The target is the ribosomal protein L7/L12 C-terminal domain-containing protein from Nocardiopsis.

Target sequence: MAGLFGRSPKIPRDVVPLTEDAIAQARELVRQGKQINAVKVIREQSGMGLAEAKAMADALREGRQVPVAPAPGMSLADRVRRLRGEDRIADAVRLVATETGMTEAEAALFIEHLA

Starting binder sequence: MSVAEQLRAIAREVREEPEDEPEAIERVAKRFARILKRSGLVPADQVARHVRIFEEFAYDSGNPRHDMSYFLEPYARRIERLERRRRRRRRRRR

Computed backbone of the complex, before any changes:
Amino acid sequence: MAGLFGRSPKIPRDVVPLTEDAIAQARELVRQGKQINAVKVIREQSGMGLAEAKAMADALREGRQVPVAPAPGMSLADRVRRLRGEDRIADAVRLVATETGMTEAEAALFIEHLA
Amino acid sequence: MSVAEQLRAIAREVREEPEDEPEAIERVAKRFARILKRSGLVPADQVARHVRIFEEFAYDSGNPRHDMSYFLEPYARRIERLERRRRRRRRRRR
Repeated sequence: MAGLFGRSPKIPRDVVPLTEDAIAQARELVRQGKQINAVKVIREQSGMGLAEAKAMADALREGRQVPVAPAPGMSLADRVRRLRGEDRIADAVRLVATETGMTEAEAALFIEHLA
Repeated sequence: MSVAEQLRAIAREVREEPEDEPEAIERVAKRFARILKRSGLVPADQVARHVRIFEEFAYDSGNPRHDMSYFLEPYARRIERLERRRRRRRRRRR
């Protein structure tokens, strides 16, 4: 099921990872057949070069995995605090456990006391 | 002292330390990384990633000392589990 899309394609060294929002916007444009517009969005949102942006847009068109930047203001801490603010405690616990190797019980202890 | 106990000692020191400045966070993060690296219990790439996560929670915190301490305490429990597993493997080989 994930095998076709789980492979790590070769992306040029100078590729700047994109935020989730930029990827979603570019992917939608690619879905509409607006490949050139997707390239422009990628360049504007990241500042990467034309060749790199075209490679990124091609990866999105082909359904390949692309590097996702943690948003500059979306550290793991930001994501966890956001989930907690949405009352999604179980999701926050799972995220910490996954990223740190803690058990969910250990991660819950941390989340419970997190300021 | 065990690796887990070393981490718990840091957690206690951090709670008692009067400073919340960025330099204190960096000092604690370096100690955390050094302990993990020397332990051999956590792969080097995971050490770097877990220390970065620790720093992110501290730098984004309104109470860095508190959050550093409460990260290290449950993480020490994780390390204790890894220590126990390593000891069991070594006993079975004797």

All structures and binding outcomes here are computed predictions, not measurements.

## Candidate 1

Checked in silico against the starting binder, our first reference, Phe57Ile/Asp67Val looks like a large downgrade. In the reference, Phe57 on binder helix 3 lies against target Leu76, Ala77, Val80, Phe110 and Leu114. Asp67 on helix 4 forms a salt bridge with target Arg81, touches Leu114 and hydrogen-bonds to the Ala115 backbone. The candidate cannot be placed reliably on the target. Losing the ring, the charge or both could be responsible.

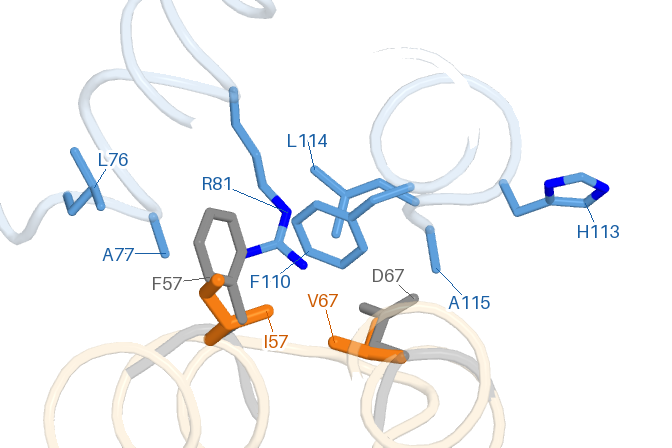
Phe57Ile/Asp67Val on the reference pose near target Leu76, Arg81, Phe110 and Leu114, with old side chains gray, new ones orange and target residues blue. Here and below, any dashes link polar atoms that lie close in one sampled model; the description keeps to bonds found in a majority of the models.

## Candidate 2

The predicted annotation for Glu56Arg/Arg78Gln is that it binds the target much worse. Binder Glu56 rests against target Ser75 and hydrogen-bonds to the Leu76 backbone, while binder Arg78 bonds to the backbone of target Thr100 and Gly101. With one charge reversed and the other removed, no dependable complex emerges, and the two effects cannot be separated.

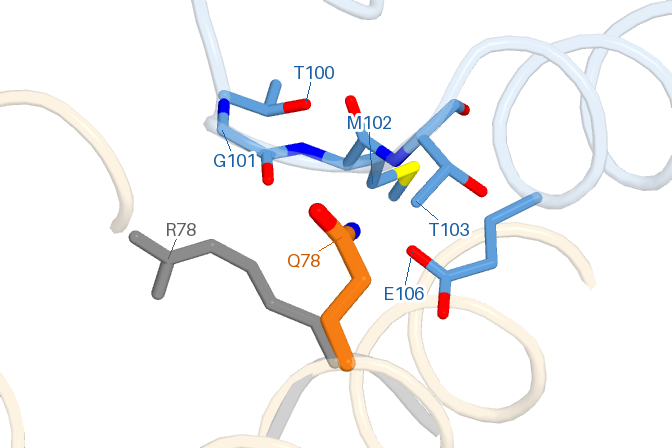
Arg78Gln on the reference pose, near target Thr100, Gly101 and Glu106.

## Candidate 3

Under His50Tyr, predicted binding to the target is worse. His50, on binder helix 3, hydrogen-bonds to the backbone of target Glu99 and Thr100. Tyrosine still touches Thr100 but makes neither bond, perhaps because its hydroxyl sits too far out. Binder Asp60 also loses its hydrogen bond to target Ser75.

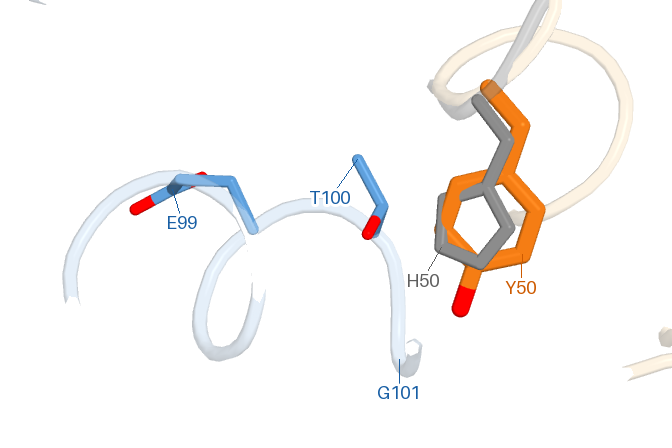
His50Tyr beside target Glu99, Thr100 and Gly101.

## Candidate 4

In this model, His50Asn appears to leave the binder about as good at binding the target. Asparagine keeps the contact with target Thr100 and the bond to its backbone, giving up the bond to Glu99. A compact polar group that reaches Thr100 seems sufficient here. The reference keeps His50.

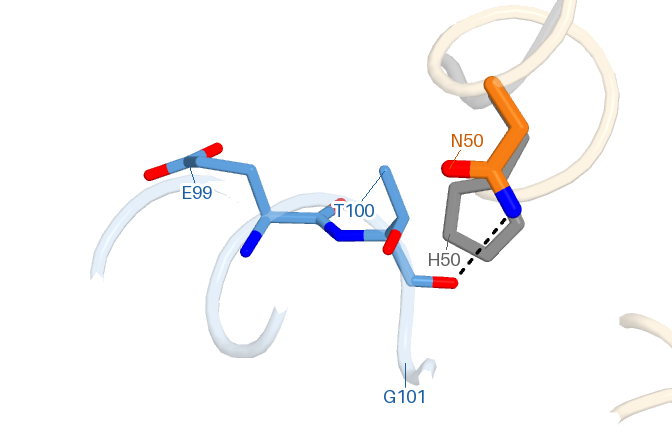
His50Asn beside target Glu99, Thr100 and Gly101.

## Candidate 5

Following Arg81Lys, the binder is expected to bind much less tightly. Both residues reach from helix 4 to form a salt bridge with target Glu106, so charge alone does not account for the drop. Elsewhere, hydrogen bonds disappear between binder Asp60 and target Ser75, and between the binder's Arg78 backbone and target Glu106. Arginine's broader head group may hold the helix in a way lysine cannot.

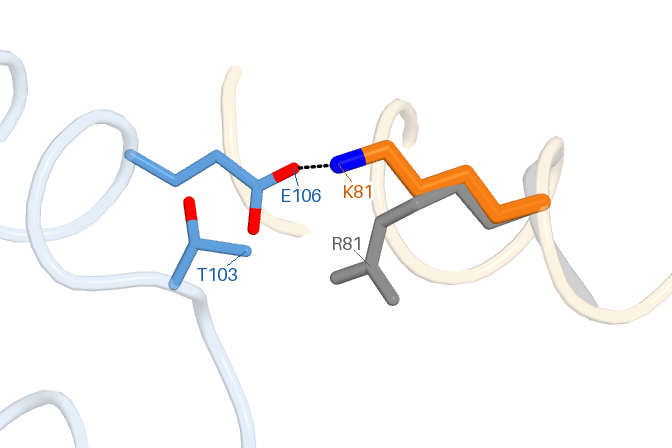
Binder replacement Arg81Lys beside target Thr103 and Glu106.

## Candidate 6

An in silico check of Arg49His/Tyr75Ile suggests a downgrade. Binder Arg49 only grazes target Glu99, whereas histidine settles against it and hydrogen-bonds to its side chain and backbone. Ile75 touches target Met102, as Tyr75 does. However, binder Pro74 loses target Phe110, and binder Arg78 loses its bonds to Gly101 and Glu106. These losses along helix 4 may outweigh the local gain.

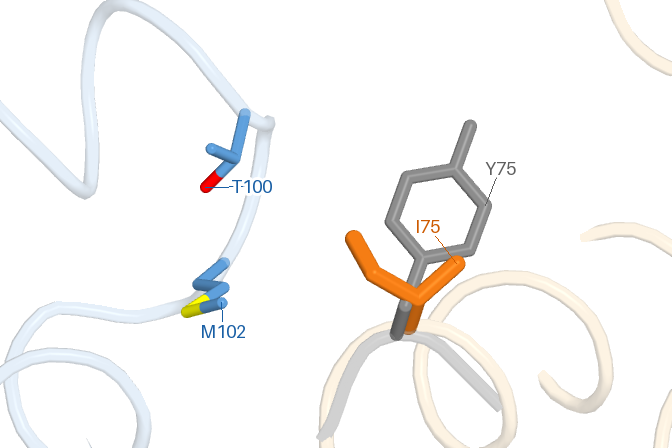
Tyr75Ile beside target Thr100 and Met102.

## Candidate 7

Phe57Gln is annotated with a prediction of much worse binding. A polar amide replaces the ring facing target Leu76, Val80, Phe110 and Leu114, and the model finds no convincing placement for the binder. This replacement stands alone, so it singles out Phe57, whose large nonpolar surface probably anchors the binder on this hydrophobic patch.

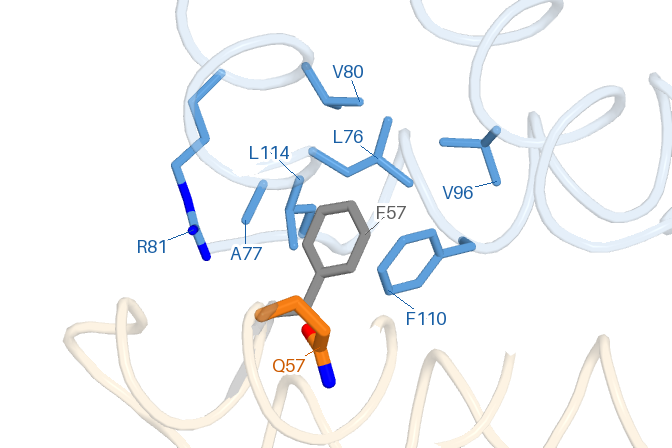
Phe57Gln on the reference pose, near target Leu76, Val80, Phe110 and Leu114.

## Candidate 8

Under His66Asn, computed binding improves. Histidine and asparagine at this helix 4 position both hydrogen-bond to the backbone of target His113, so the contacts do not explain the gain. The smaller amide may simply make that bond more comfortably. This candidate becomes the reference.

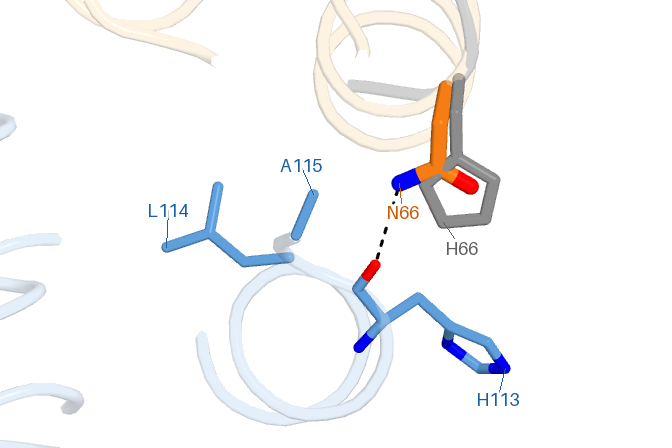
His66Asn beside target His113, Leu114 and Ala115.

## Candidate 9

In this model, Asp60Ser/Arg78Lys appears to make the binder better at binding the target. Binder Asp60 hydrogen-bonds to target Ser75 but lies close to the like charge of target Asp78. Serine removes that charge and bonds to target Arg81 instead. Binder Lys78 stays against target Gly101, without arginine's bonds to the backbone there. Relief of repulsion is a plausible explanation, though neither replacement is tested alone. Both enter the reference.

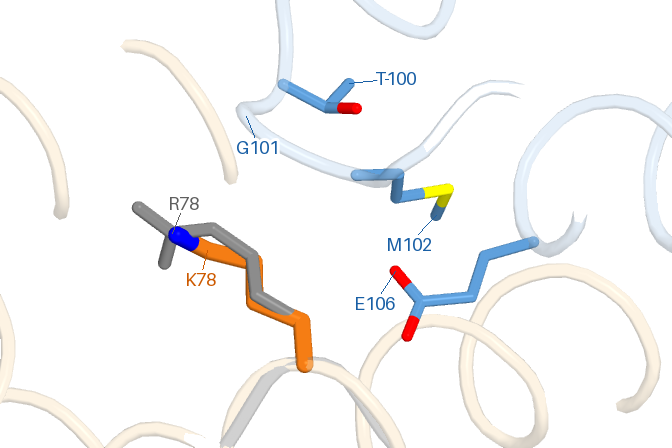
Arg78Lys near target Thr100, Gly101, Met102 and Glu106.

## Candidate 10

Following Arg81Trp, the binder is predicted to hold the target far less tightly. Tryptophan cannot form binder Arg81's salt bridge with target Glu106, and the complex is no longer modelled with confidence. Together with the lysine result, this suggests that both arginine's charge and its shape matter.

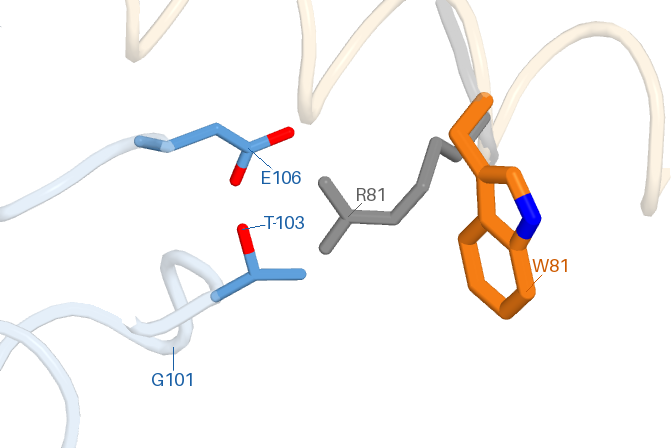
Binder replacement Arg81Trp on the reference pose, near target Gly101, Thr103 and Glu106.

## Candidate 11

Checked in silico, Phe57Asp/Asn66Met looks like a major downgrade. Binder Asp57 hydrogen-bonds to the backbone of target Leu76 and Ala77 but leaves Val80, Phe110 and Leu114. Binder Met66 has no lasting contact to replace asparagine's bond to target His113. The binder shifts, and its Ile53, Glu56 and Ser60 also lose contacts. The new polar bonds apparently cannot make up for these losses.

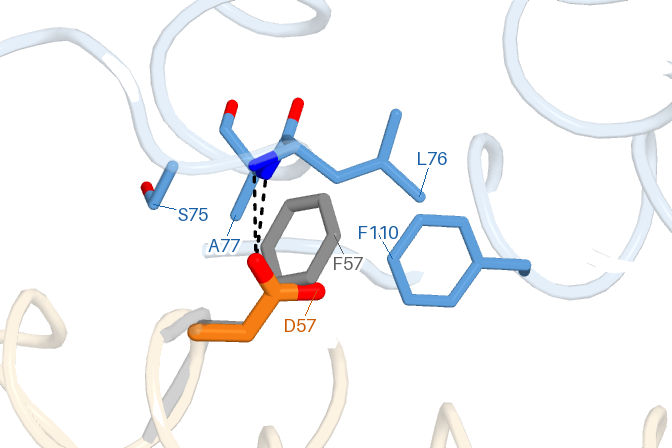
Phe57Asp near target Ser75, Leu76, Ala77 and Phe110.

## Candidate 12

For Glu56Lys/Phe57Tyr, the computed annotation is much worse binding. Lysine reverses the binder's charge beside the backbone of target Leu76, and tyrosine adds a hydroxyl to the ring facing the hydrophobic patch. No trustworthy pose results. Either could be at fault, so this does not establish whether tyrosine alone is tolerated.

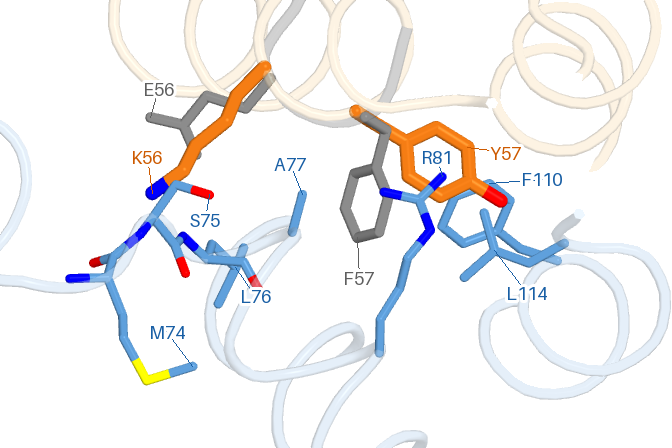
Glu56Lys/Phe57Tyr on the reference pose, near target Ser75, Leu76, Phe110 and Leu114.

## Candidate 13

Under Asn63Asp/Asp67Asn, modelled binding is far worse. Binder loop residue 63 goes from brushing target Ala115 to having no persistent contact. Asn67 loses aspartate's salt bridge to target Arg81 and its bond to Ala115, and only skims the surface. Target Arg81 also loses its bond to the binder's Phe57 backbone, and binder Asn66 releases target His113. New links from binder Arg49 to target Glu99 and from binder Ser61 to target Arg81 do not appear to compensate.

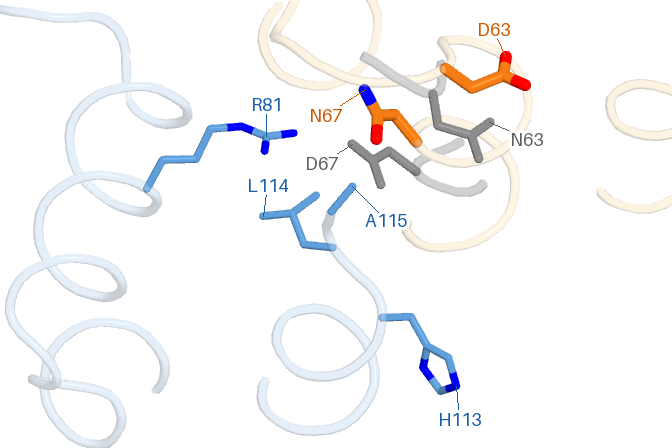
Asn63Asp/Asp67Asn near target Arg81, His113, Leu114 and Ala115.

## Candidate 14

In this model, Arg52Lys/Asp67Gly appears to leave the binder much worse at binding the target. Binder position 52 has no regular contact as either residue, while Gly67 gives up all of aspartate's interactions. The binder moves, gaining a contact with target Thr103 but again losing the hydrogen bonds of its Phe57 backbone and Asn66. Position 67 is the likelier cause.

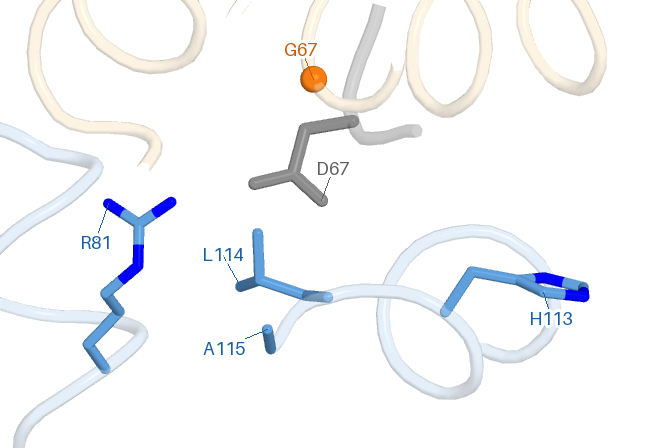
Asp67Gly near target Arg81, His113, Leu114 and Ala115.

## Candidate 15

Following Glu56Lys/Lys78Arg, the binder should, by prediction, bind far less tightly. Its position on the target becomes uncertain. Arginine at binder position 78, beside target Gly101, restores a residue that earlier references accommodate. Suspicion therefore falls on Lys56, which cannot accept a hydrogen bond from the target's Leu76 backbone as glutamate can.

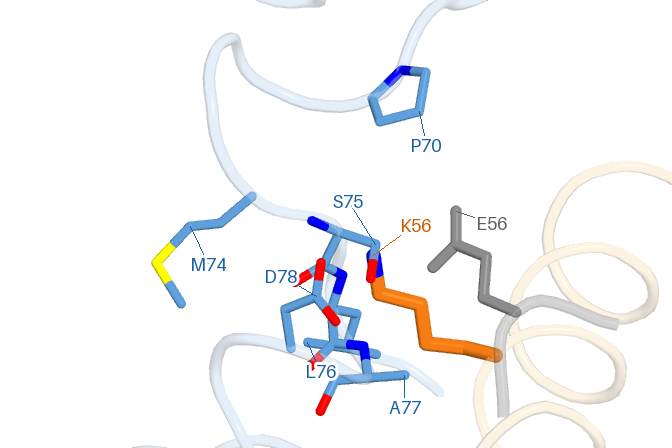
Glu56Lys on the reference pose, near target Ser75, Leu76, Ala77 and Asp78.

## Candidate 16

Checked alone in silico, Asp67Asn looks like a steep downgrade. Asparagine is nearly aspartate's size but neutral, and it makes only faint contact with target Arg81 and Leu114. The binder slips and picks up a few contacts elsewhere, while its Phe57 backbone and Asn66 lose their hydrogen bonds once more. The negative charge at 67 seems to hold this whole region in register.

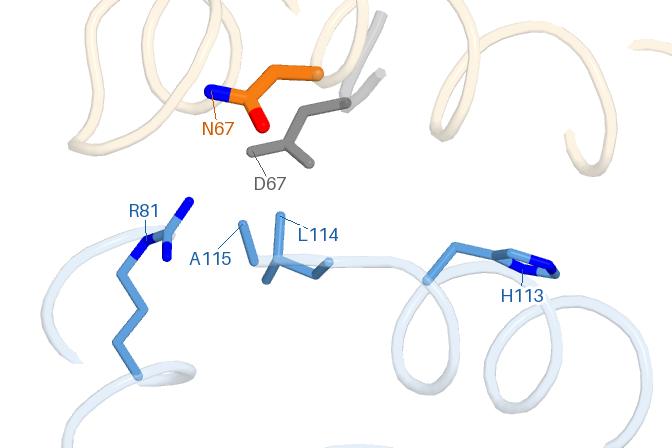
Asp67Asn near target Arg81, His113, Leu114 and Ala115.

## Candidate 17

The annotation for Glu56Leu/Ser61Lys predicts much worse binding. Binder Leu56 has no side-chain group to bond to the target's Leu76 backbone. Lys61 puts a positive charge in the binder loop where serine lightly touches target Arg81 and Ala115. The model gives no reliable arrangement, and either the missing bond or repulsion from target Arg81 could contribute.

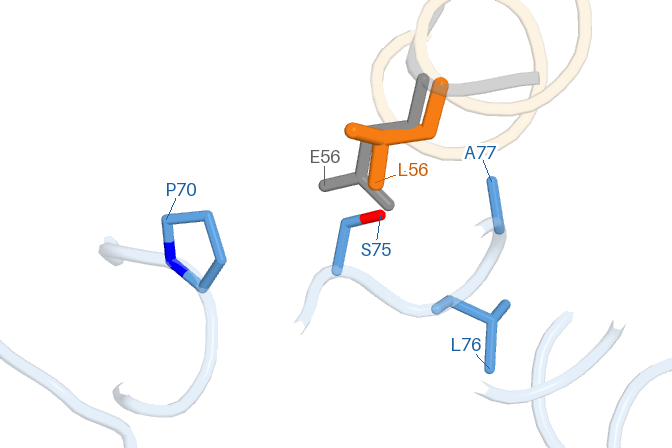
Glu56Leu on the reference pose, near target Ser75, Leu76 and Ala77.

## Candidate 18

Under Gly62Pro/Pro74Ser, predicted binding is better. Binder Gly62 has no stable contact, whereas proline rests on target Ala115 and may stiffen the loop. On helix 4, Pro74 lies against target Met102, Glu106, Leu109 and Phe110. Serine keeps Met102, hydrogen-bonds to the backbone of Glu106 and Phe110, and may allow a more regular helix.

Binder Lys78 also gains target Met102 and binder Arg81 gains target Thr103, though the Phe57 backbone loses its bond to target Arg81. The credit cannot be divided between the replacements, and both enter the reference.

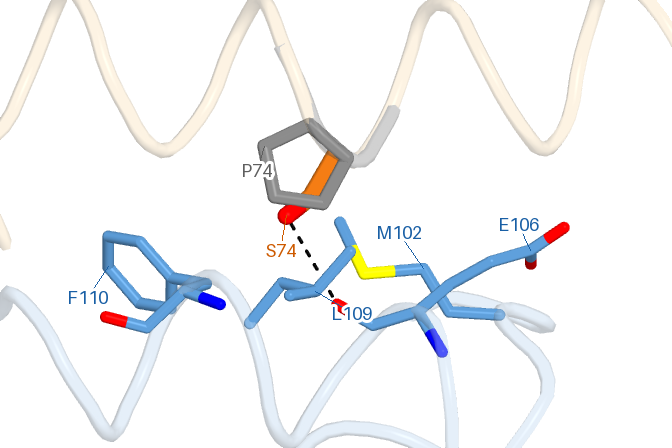
Pro74Ser beside target Met102, Glu106, Leu109 and Phe110.

## Candidate 19

In this model, Tyr59Ser/Tyr70Ala appears to leave the binder neither better nor worse at binding the target. Binder position 59 makes no consistent contact either way. Ala70 keeps tyrosine's contact with target His113 and adds Phe110, while binder Phe57 gains target Leu76 and Ser74 rests against Phe110. Slightly closer seating may offset the lost bulk. The reference is unchanged.

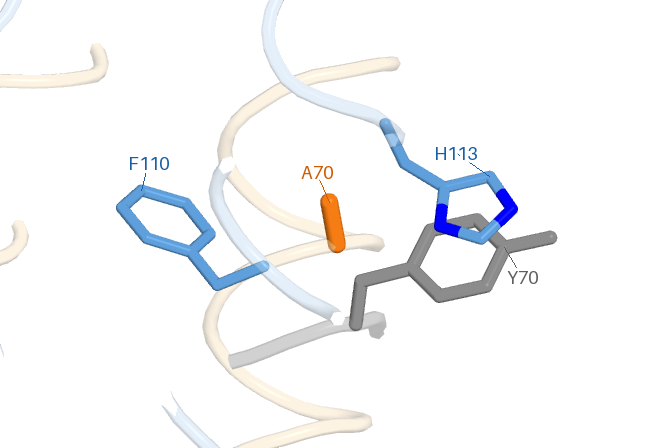
Tyr70Ala beside target Phe110 and His113.

## Overall design

Candidate 18 is the best design, carrying Asp60Ser/Gly62Pro/His66Asn/Pro74Ser/Arg78Lys. It is predicted to bind far better than the starting binder, and its interface is modelled with confidence.

Final binder sequence: MSVAEQLRAIAREVREEPEDEPEAIERVAKRFARILKRSGLVPADQVARHVRIFEEFAYSSPNPRNDMSYFLESYARKIERLERRRRRRRRRRR

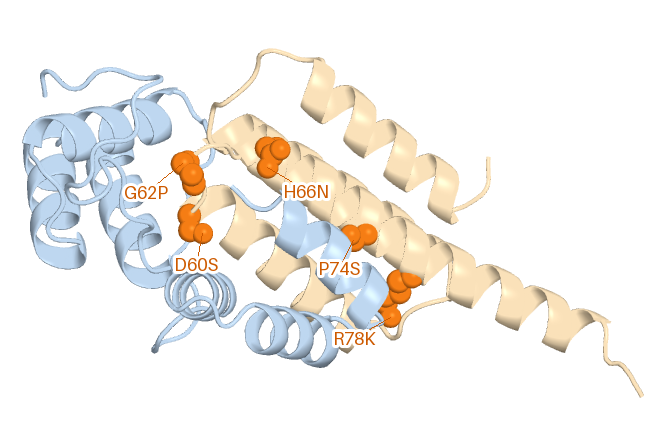
The final complex, with the target pale blue, the binder pale orange and side chains that differ from the start as orange spheres.

## What this target wants

The predictions favor a hydrophobic center flanked by salt bridges. Binder Phe57 covers target Ala77, Val80, Phe110 and Leu114, with binder Ile53, Phe71 and Tyr75 extending the contact over target Leu76, Thr100 and Met102. Binder Asp67 pairs with target Arg81, and binder Arg81 with target Glu106. Even the conservative replacements Asp67Asn and Arg81Lys are predicted to be very costly.

Around this center, the predictions favor polar side chains that reach the target's backbone: His or Asn at binder position 50 for Thr100, Asn at 66 for His113, and Glu at 56 for Leu76. Every candidate that replaces Glu56 fares much worse, though each carries a second replacement. Ser60 with Lys78, and Pro62 with Ser74, are supported as pairs, while the rings at 59 and 70 appear dispensable.

The predictions argue against polar residues at binder position 57, a neutral residue at 67, lysine or tryptophan at 81 and tyrosine at 50. More tentatively, they discourage positive charge at 56 and an acid at 60, close to target Asp78.